# Side-chain swaps in an antibody Fv against a bacterial DUF3791 protein

The starting design is an antibody Fv with no reliably predicted placement on its target, a bacterial DUF3791 domain-containing protein. All structures and outcomes here are predictions, untested by experiment.

Target sequence: MQQEATHIFRAIDDKLMEFVVFAIESAAQKTGIPAPVLYNRLEKVDLITRYLIEGYDMLHTQSREYIADTLIEALDNWERYYKEKEKQS

Starting design: VH: QVQLVQSGAEVKKPGSSVKVSCKASGGSINNHAISWVRQAPGQGLEYLGWIIPLYGLTKYNEKFKGRVTITADKSTSTAYMELSSLRSEDTAVYYCARIYENWRYPSDDDAYWGQGTMVTVSS VL: DVVMTQSPLSLPVTLGQPASISCRSSQSLSYRERYAYLYWFQQRPGQSPRRLIYKVSNRDSGVPDRFSGSGSGTDFTLKISRVEAEDVGVYYCMQSLRLTLTFGQGTKLEIK

In silico complex, binder last:
């Protein structure tokens, strides 16, 4: 059985968890995609840990719109990239 | 083909600052992560930080976060690295490079390195 | 930070013979067993580094097929099937799993 989302936050402090939720909810509001769906897509391409958690220091001072836009753009770019790599393999 | 051309060698005294430039020619670097890496004489490669010029986003190696500042000028496709409070241990060749995809923009494109800038810190 | 450890640090090789360089990371570079963010660079004497391999096993343009990369998790290998004189230099592994990049210590390849 898959681990609950709370397992991923066991390794981060409350500020990081709040930021991750804020970023995903902001992207969800902008796209109309449900936040759980976005979370799963983001995790599949390493953007929860690699971008949101690792990038907290550079991102948390940015505007909501900036965070949402960059997250959506990154998701689209990485999903397209991996689809392309799957076709080549 | 993109080339990364760096500013010339510098000799500095301890306690001063140095600012090294890295200009792209034959293309733009604005959408890419431009990394700064140094190599002390006879030593390995050490990461300092990166910038994505289009967004002004930076990430620094914590070892240098208080002393390194990385900036860019999008209009000239030029990145800059400034290292302050120089010590003799900062004597190294400093490289700018595009060496991997960034978190935002995956790429299989080849890597490019600048020619290196020797910075010598001596009294 | 992710610590990258190479072995050997010095690698004398006879021309025409194979060479193998190991790189070990302090954390798995494979997120969810799909992708590994491991790269290999070559630095010839007096030159800037050059990327040979990206994402474990993919050769950059113009890199001879005698160079190959393999591995997963925390253990990775660069192999040269037949060493040529132009292969002299220092080889570095690097990880980009984290936004703070880290390199191995380097392996100096010499012709004996």
């Amino acid at each position: 059985m898959q681990q609950e989302a709370t397992h991923i936050f066991r390794a981060i402090d409350d500020k990081l968890m709040e930021f991750v939720v804020f970023a995903i909810e902001s992207a969800a509001q902008k796209t109309g995609i449900p936040a759980p769906v976005l979370y799963n897509r983001l995790e599949k391409v390493d953007l929860i840990t690699r971008y949101l958690i690792e990038g907290y220091d550079m991102l948390h001072t940015q505007s909501r719109e900036y965070i949402a836009d960059t997250l959506i753009e990154a998701l689209d770019n990485w999903e397209r990239y991996y689809k392309e790599k799957e076709k080549q393999s | 083909q993109v080339q990364l051309v760096q500013s010339g060698a510098e000799v500095k005294k301890p306690g001063s600052s140095v600012k090294v430039s890295c200009k792209a020619s034959g293309g733009s670097i604005n959408n890419h992560a431009i990394s700064w890496v140094r190599q002390a004489p006879g030593q390995g490669l050490e990461y300092l930080g990166w910038i994505i010029p289009l967004y002004g986003l930076t990430k620094y190696n914590e070892k240098f976060k208080g002393r390194v500042t990385i900036t860019a000028d999008k209009s000239t496709s030029t990145a800059y690295m400034e290292l302050s409070s120089l010590r003799s241990e900062d004597t190294a060749v400093y490289y700018c490079a595009r060496i991997y995809e960034n978190w935002r923009y995956p790429s299989d494109d080849d890597a490019y390195w600048g020619q290196g800038t020797m910075v010598t810190v001596s009294s | 930070d992710v610590v990258m450890t190479q072995s050997p640090l010095s690698l004398p090789v006879t021309l025409g013979q194979p060479a193998s360089i190991s790189c070990r990371s302090s954390q798995s570079l494979s997120y969810r067993e799909r992708y590994a963010y491991l790269y290999w660079f070559q630095q010839r004497p007096g030159q800037s580094p050059r990327r040979l391999i990206y994402k474990v096993s993919n050769r950059d343009s113009g890199v001879p097929d005698r160079f190959s990369g393999s591995g997963s998790g925390t253990d990775f290998t660069l192999k040269i099937s037949r060493v040529e004189a132009e292969d002299v230099g220092v080889y570095y592994c690097m990880q980009s799993l984290r936004l703070t990049l880290t390199f191995g210590q380097g392996t100096k390849l010499e012709i004996k």

Numbering is sequential along each chain. Each trial is compared with the incumbent, the best design up to that point.

## Trial 1: heavy-chain Y105D

Heavy-chain Y105D is expected to hurt. It trades an aromatic ring in CDR-H3 for a short acid, but neither version docks convincingly, so contacts cannot explain the result.

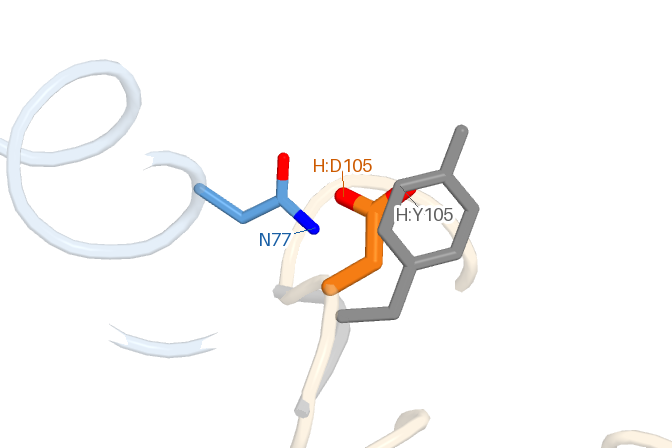
Heavy-chain Y105D near target N77, with the old side chain gray, the new one orange and target residues blue, as in all close-ups. These views use one predicted model apiece and draw its polar contacts as dashes; some don't hold up in repeat predictions, and the text doesn't count them.

## Trial 2: heavy-chain L57F/P106K

With heavy-chain L57F/P106K, the Fv is expected to be a weaker binder. CDR-H2 gains an aromatic ring and CDR-H3 a positive charge. The placement remains uncertain, and this trial does not separate the two effects.

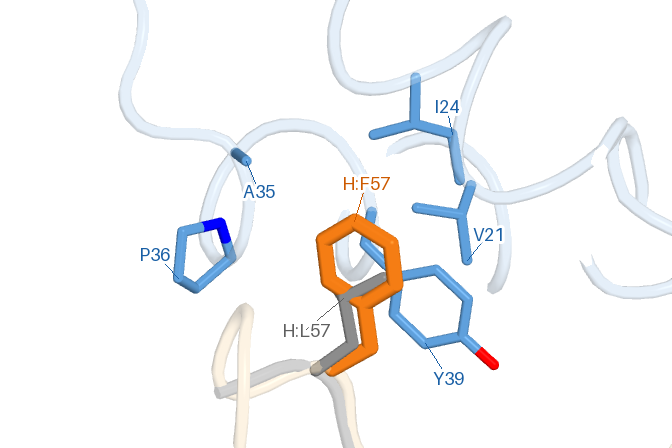
Heavy-chain L57F with target V21, I24, A35, P36 and Y39, the old binder superposed on the new pose.

## Trial 3: heavy-chain P106V

Heavy-chain P106V makes the modelled interface deteriorate. There are no dependable contacts to interpret, though valine lacks the ring with which proline may restrain the CDR-H3 backbone.

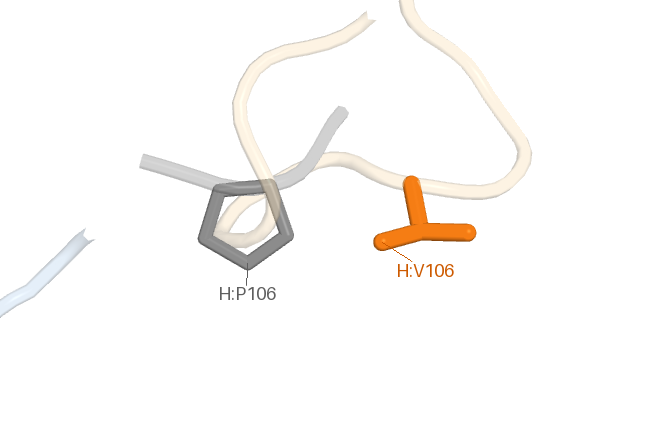
Heavy-chain P106V, the old binder superposed on the new pose, with no target residue near enough to draw.

## Trial 4: heavy-chain P106K

Heavy-chain P106K alone is expected to hurt, again without a settled placement. Both a hydrophobic and a charged replacement fare poorly, suggesting that proline's geometry matters. The starting design remains the incumbent.

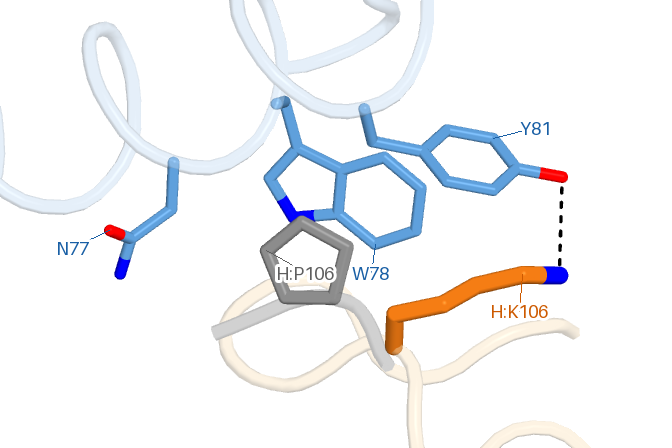
Heavy-chain P106K beside target N77, W78 and Y81.

## Trial 5: heavy-chain W50F/R104I

Heavy-chain W50F/R104I is expected to give a far stronger binder and becomes the incumbent. The Fv now takes a defined position on a largely helical surface. In CDR-H2, F50 rests against target M58. In CDR-H3, I104 packs against target Y51, E73 and A74, and its backbone hydrogen-bonds to target N77.

A compact hydrophobe plausibly suits this patch better than a long, charged arginine, and phenylalanine may fit beside methionine more easily than tryptophan. Neither swap can be credited separately.

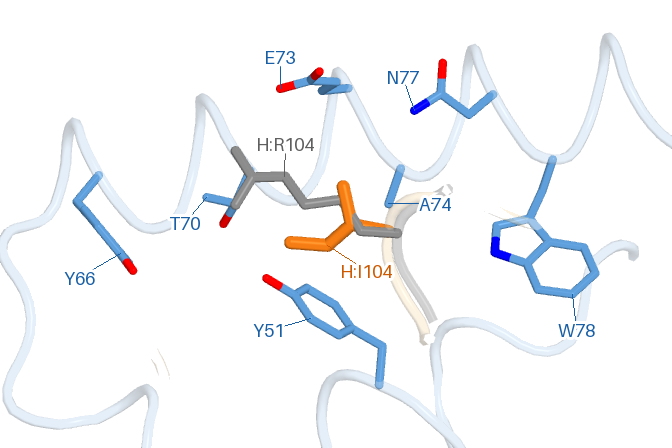
Heavy-chain R104I among target Y51, E73, A74, N77 and their neighbours.

## Trial 6: light-chain Y37I

After light-chain Y37I, the modelled interface deteriorates, so tyrosine stays. This CDR-L1 tyrosine hydrogen-bonds to target D46 and lies against target R50, whereas isoleucine makes no lasting contact, probably for lack of reach and a polar group. Light-chain Y31 also loses its hydrogen bonds to target E43. New salt bridges from light-chain R32 and R34 to target D46 apparently do not compensate.

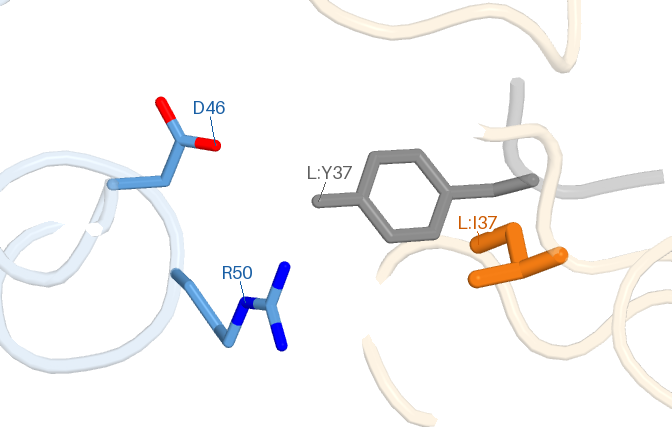
Light-chain Y37I beside target D46 and R50.

## Trial 7: heavy-chain L57I

Heavy-chain L57I leaves predicted binding essentially unchanged and is not kept. Both isomers contact target M58 and Y66, so this hydrophobic patch seems tolerant of either branching pattern. A new hydrogen bond from the light-chain L97 backbone to target R50 brings no evident advantage.

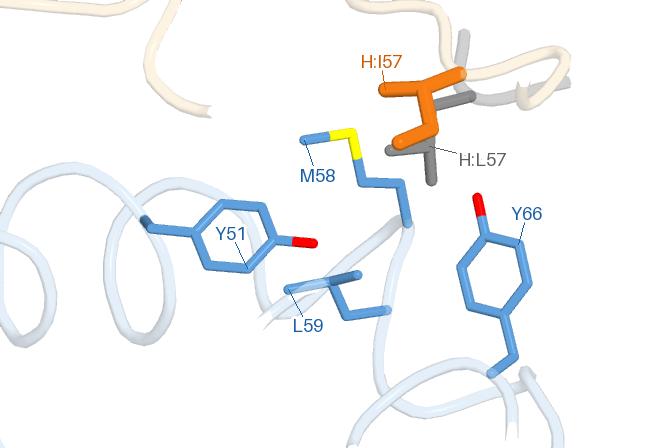
Heavy-chain L57I with target Y51, M58, L59 and Y66.

## Trial 8: heavy-chain W103P

Heavy-chain W103P is expected to help and is carried forward. The CDR-H3 tryptophan spans target R50, Y51 and M58. Proline retains only the Y51 packing and the backbone hydrogen bond to target W78. Elsewhere, light-chain Y37 gains a hydrogen bond to target Y82, and the light-chain L97 backbone gains one to target R50. The smaller, stiffer residue may steady the loop and let the light chain settle.

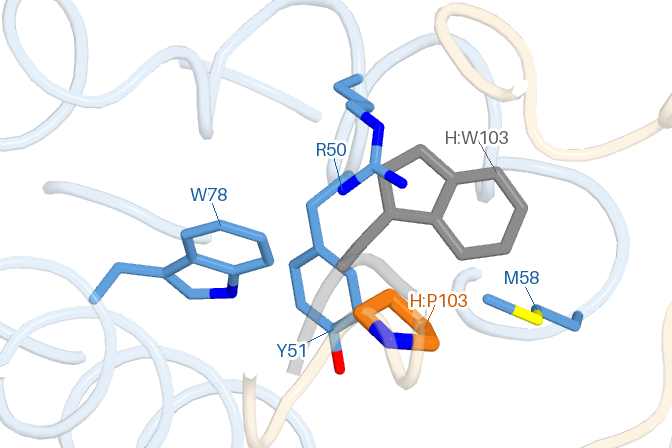
Heavy-chain W103P with target R50, Y51, M58 and W78.

## Trial 9: heavy-chain Y100M

With heavy-chain Y100M, the modelled interface improves, giving a new incumbent. Neither residue consistently touches the target, so the effect is probably indirect, perhaps through repacking of CDR-H3 around the flexible methionine. Heavy-chain E101 and light-chain Y35 gain hydrogen bonds to target Y81, and light-chain Y31 reaches target K44, while heavy-chain P103 loses its packing against target Y51.

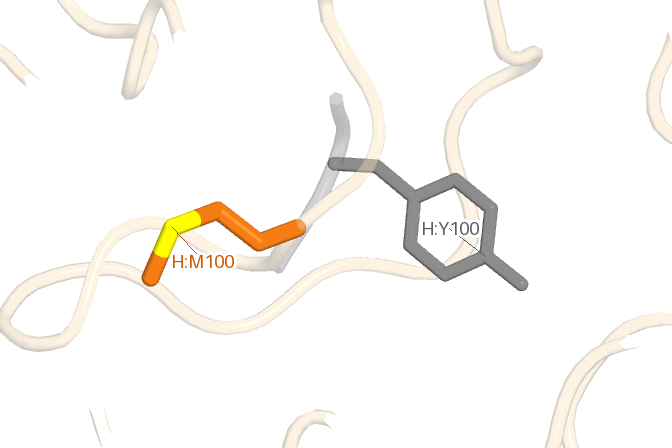
Heavy-chain Y100M, the old binder superposed on the new pose, with no target residue within drawing range.

## Trial 10: heavy-chain P106G/light-chain Y31V

Heavy-chain P106G/light-chain Y31V is expected to yield a much weaker binder and is dropped. Proline sits against target N77, W78 and Y81, which glycine only grazes. In CDR-L1, tyrosine hydrogen-bonds to the side chain and backbone of target E43 and lies along target residues 43–46. Valine contacts target D46 and Y82 but cannot supply those bonds. Either a looser CDR-H3 or the lost polar anchor could be responsible, or both.

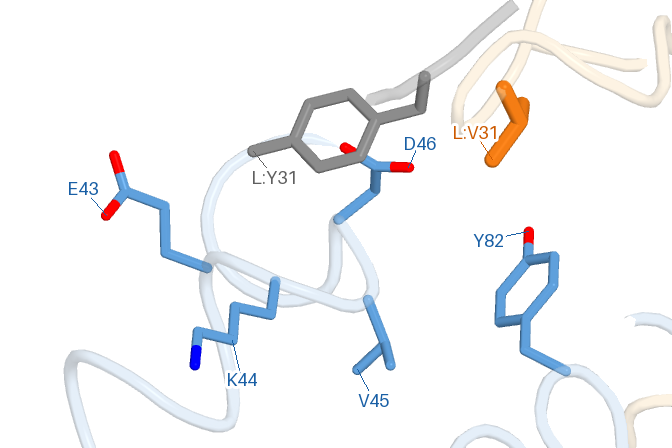
Light-chain Y31V with target E43, K44, V45, D46 and Y82.

## Trial 11: light-chain E33S

Light-chain E33S is expected to make little difference, and the incumbent stands. Neither side chain engages the target persistently from this CDR-L1 position. The hydrogen bond between heavy-chain E101 and target Y81 disappears, suggesting that it is dispensable.

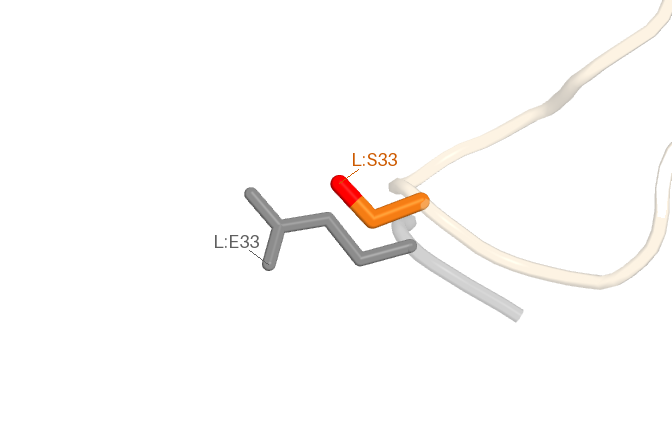
Light-chain E33S, with no target residue close enough to show.

## Trial 12: light-chain Y37H

Under light-chain Y37H, the modelled interface holds about level, and the swap is not adopted. In the incumbent, tyrosine meets target W78 and hydrogen-bonds to target Y82, while histidine merely brushes target R50. Those contacts do not explain the tolerance. Given the earlier isoleucine result, a flat ring with a polar group may be what matters, although the backgrounds differ.

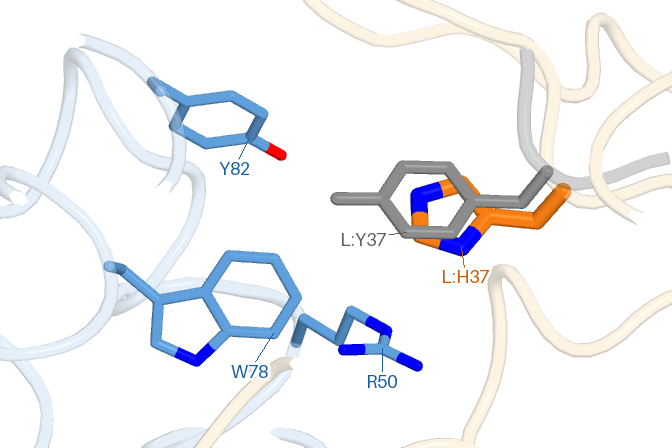
Light-chain Y37H near target R50, W78 and Y82.

## Trial 13: heavy-chain P106S/light-chain Y31R

Heavy-chain P106S/light-chain Y31R is expected to hurt severely and is discarded. The Fv can no longer be placed reliably. Serine removes the ring that meets target N77, W78 and Y81, and arginine replaces the tyrosine along target E43–D46. A positive charge near those acids evidently does not rescue the pair, though the individual effects are unresolved.

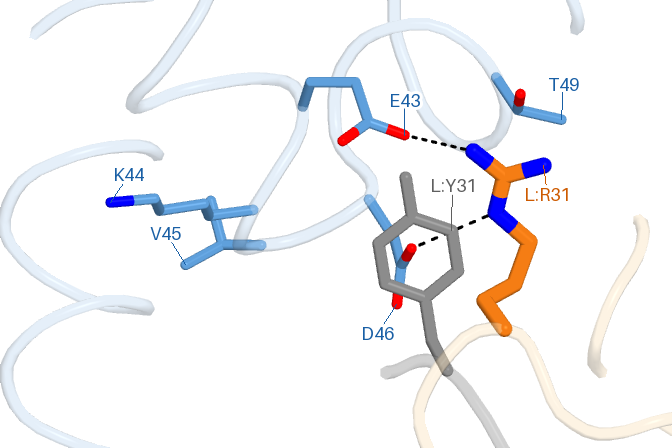
Light-chain Y31R with target E43, K44, V45, D46 and T49.

## Trial 14: heavy-chain T58L/P106I

With heavy-chain T58L/P106I, the modelled interface deteriorates, so neither swap is kept. In CDR-H2, leucine makes fuller contact with target M58 than threonine does, and isoleucine preserves proline's contacts with target N77, W78 and Y81. Heavy-chain E101 exchanges its bond to target Y81 for a salt bridge with target R50. These contacts offer no clear cause, but lost backbone restraint would fit every replacement of heavy-chain P106.

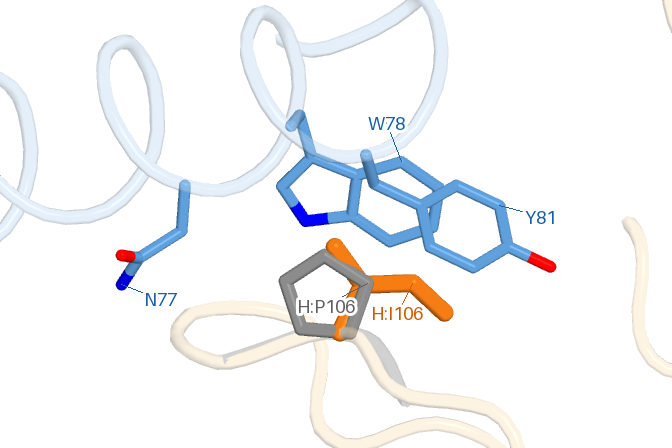
Heavy-chain P106I beside target N77, W78 and Y81.

## Trial 15: heavy-chain L57Y/Y105I

The heavy-chain L57Y/Y105I variant is expected to be a stronger binder and replaces the incumbent. Heavy-chain Y57 keeps leucine's contacts with target M58 and L59 and trades target Y66 for Y51. Heavy-chain I105 only skims target E73 and N77, giving up tyrosine's packing and its hydrogen bond to E73. Aromatic packing at position 57 may outweigh that loss, but neither swap is tested alone.

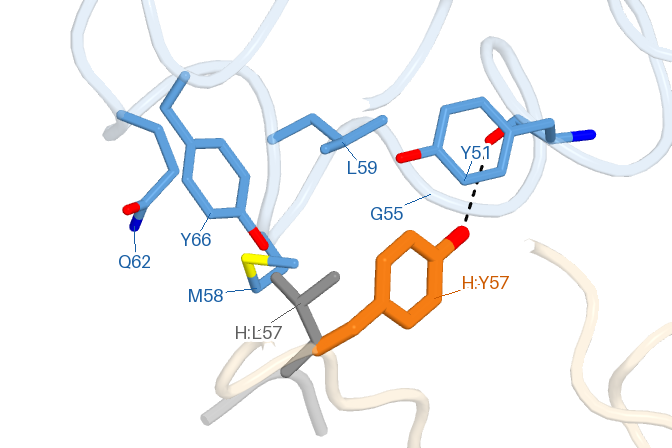
Heavy-chain L57Y with target Y51, G55, M58, L59, Q62 and Y66.

## Trial 16: heavy-chain Y57E

Heavy-chain Y57E causes the modelled interface to deteriorate sharply, and tyrosine is retained. Its ring lies against target Y51, M58 and L59, whereas the glutamate variant has no dependable placement. Burying a carboxylate on this nonpolar patch is probably costly.

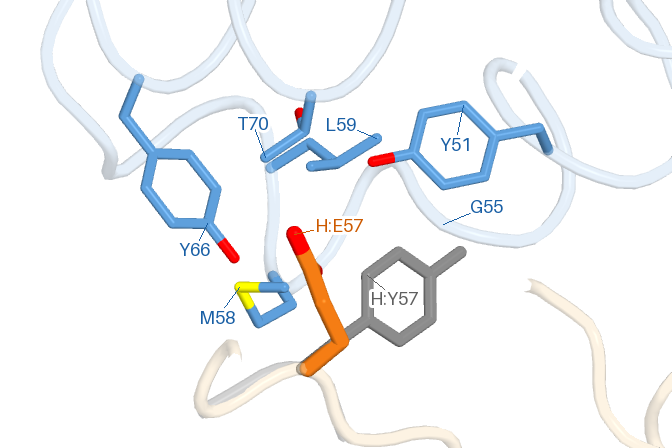
Heavy-chain Y57E with target Y51, G55, M58, L59, Y66 and T70, the variant superposed on the earlier design's pose.

## The final design and what the target favors

The best design overall carries heavy-chain W50F/L57Y/Y100M/W103P/R104I/Y105I with an unchanged light chain. Its interface is confidently predicted, and it is expected to be a far stronger binder than the start.

Final design: VH: QVQLVQSGAEVKKPGSSVKVSCKASGGSINNHAISWVRQAPGQGLEYLGFIIPLYGYTKYNEKFKGRVTITADKSTSTAYMELSSLRSEDTAVYYCARIMENPIIPSDDDAYWGQGTMVTVSS VL: DVVMTQSPLSLPVTLGQPASISCRSSQSLSYRERYAYLYWFQQRPGQSPRRLIYKVSNRDSGVPDRFSGSGSGTDFTLKISRVEAEDVGVYYCMQSLRLTLTFGQGTKLEIK

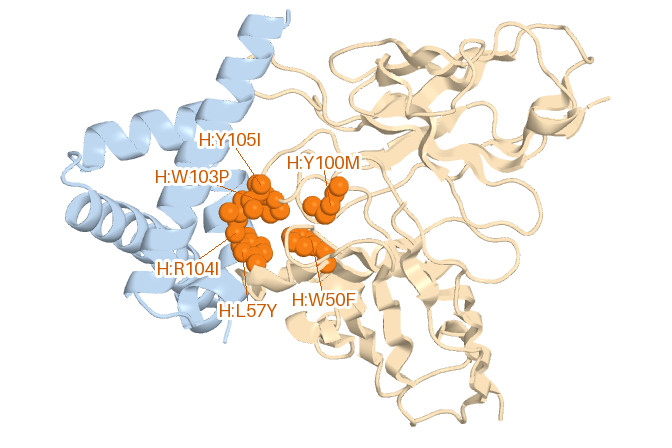
The whole final complex, with the target pale blue, the binder pale orange and side chains that differ from the start as orange spheres.

The predictions favor a hydrophobic centre supplied by the heavy chain: I104 against target Y51, T70, E73 and A74, P106 against target N77, W78 and Y81, and an aliphatic or aromatic residue at 57 beside target M58. Heavy-chain P103 and M100 each help, possibly by shaping CDR-H3. The heavy-chain combinations F50/I104 and Y57/I105 are supported only as pairs.

Polar contacts surround this centre. Light-chain Y31 and Y37 hydrogen-bond to target E43 and Y82, respectively, and the CDR-L3 backbone bonds to target R50 and E54. Salt bridges join light-chain R32 and R98 to target E43 and D46, and heavy-chain K65 and D108 to target D57 and K85.

In the light chain, the predictions favor tyrosine or histidine over isoleucine at 37, and keeping Y31, although it is only ever swapped alongside heavy-chain P106. In the heavy chain, they disfavor glutamate at 57, aspartate at 105 in the starting background, and every tested variant that gives up P106.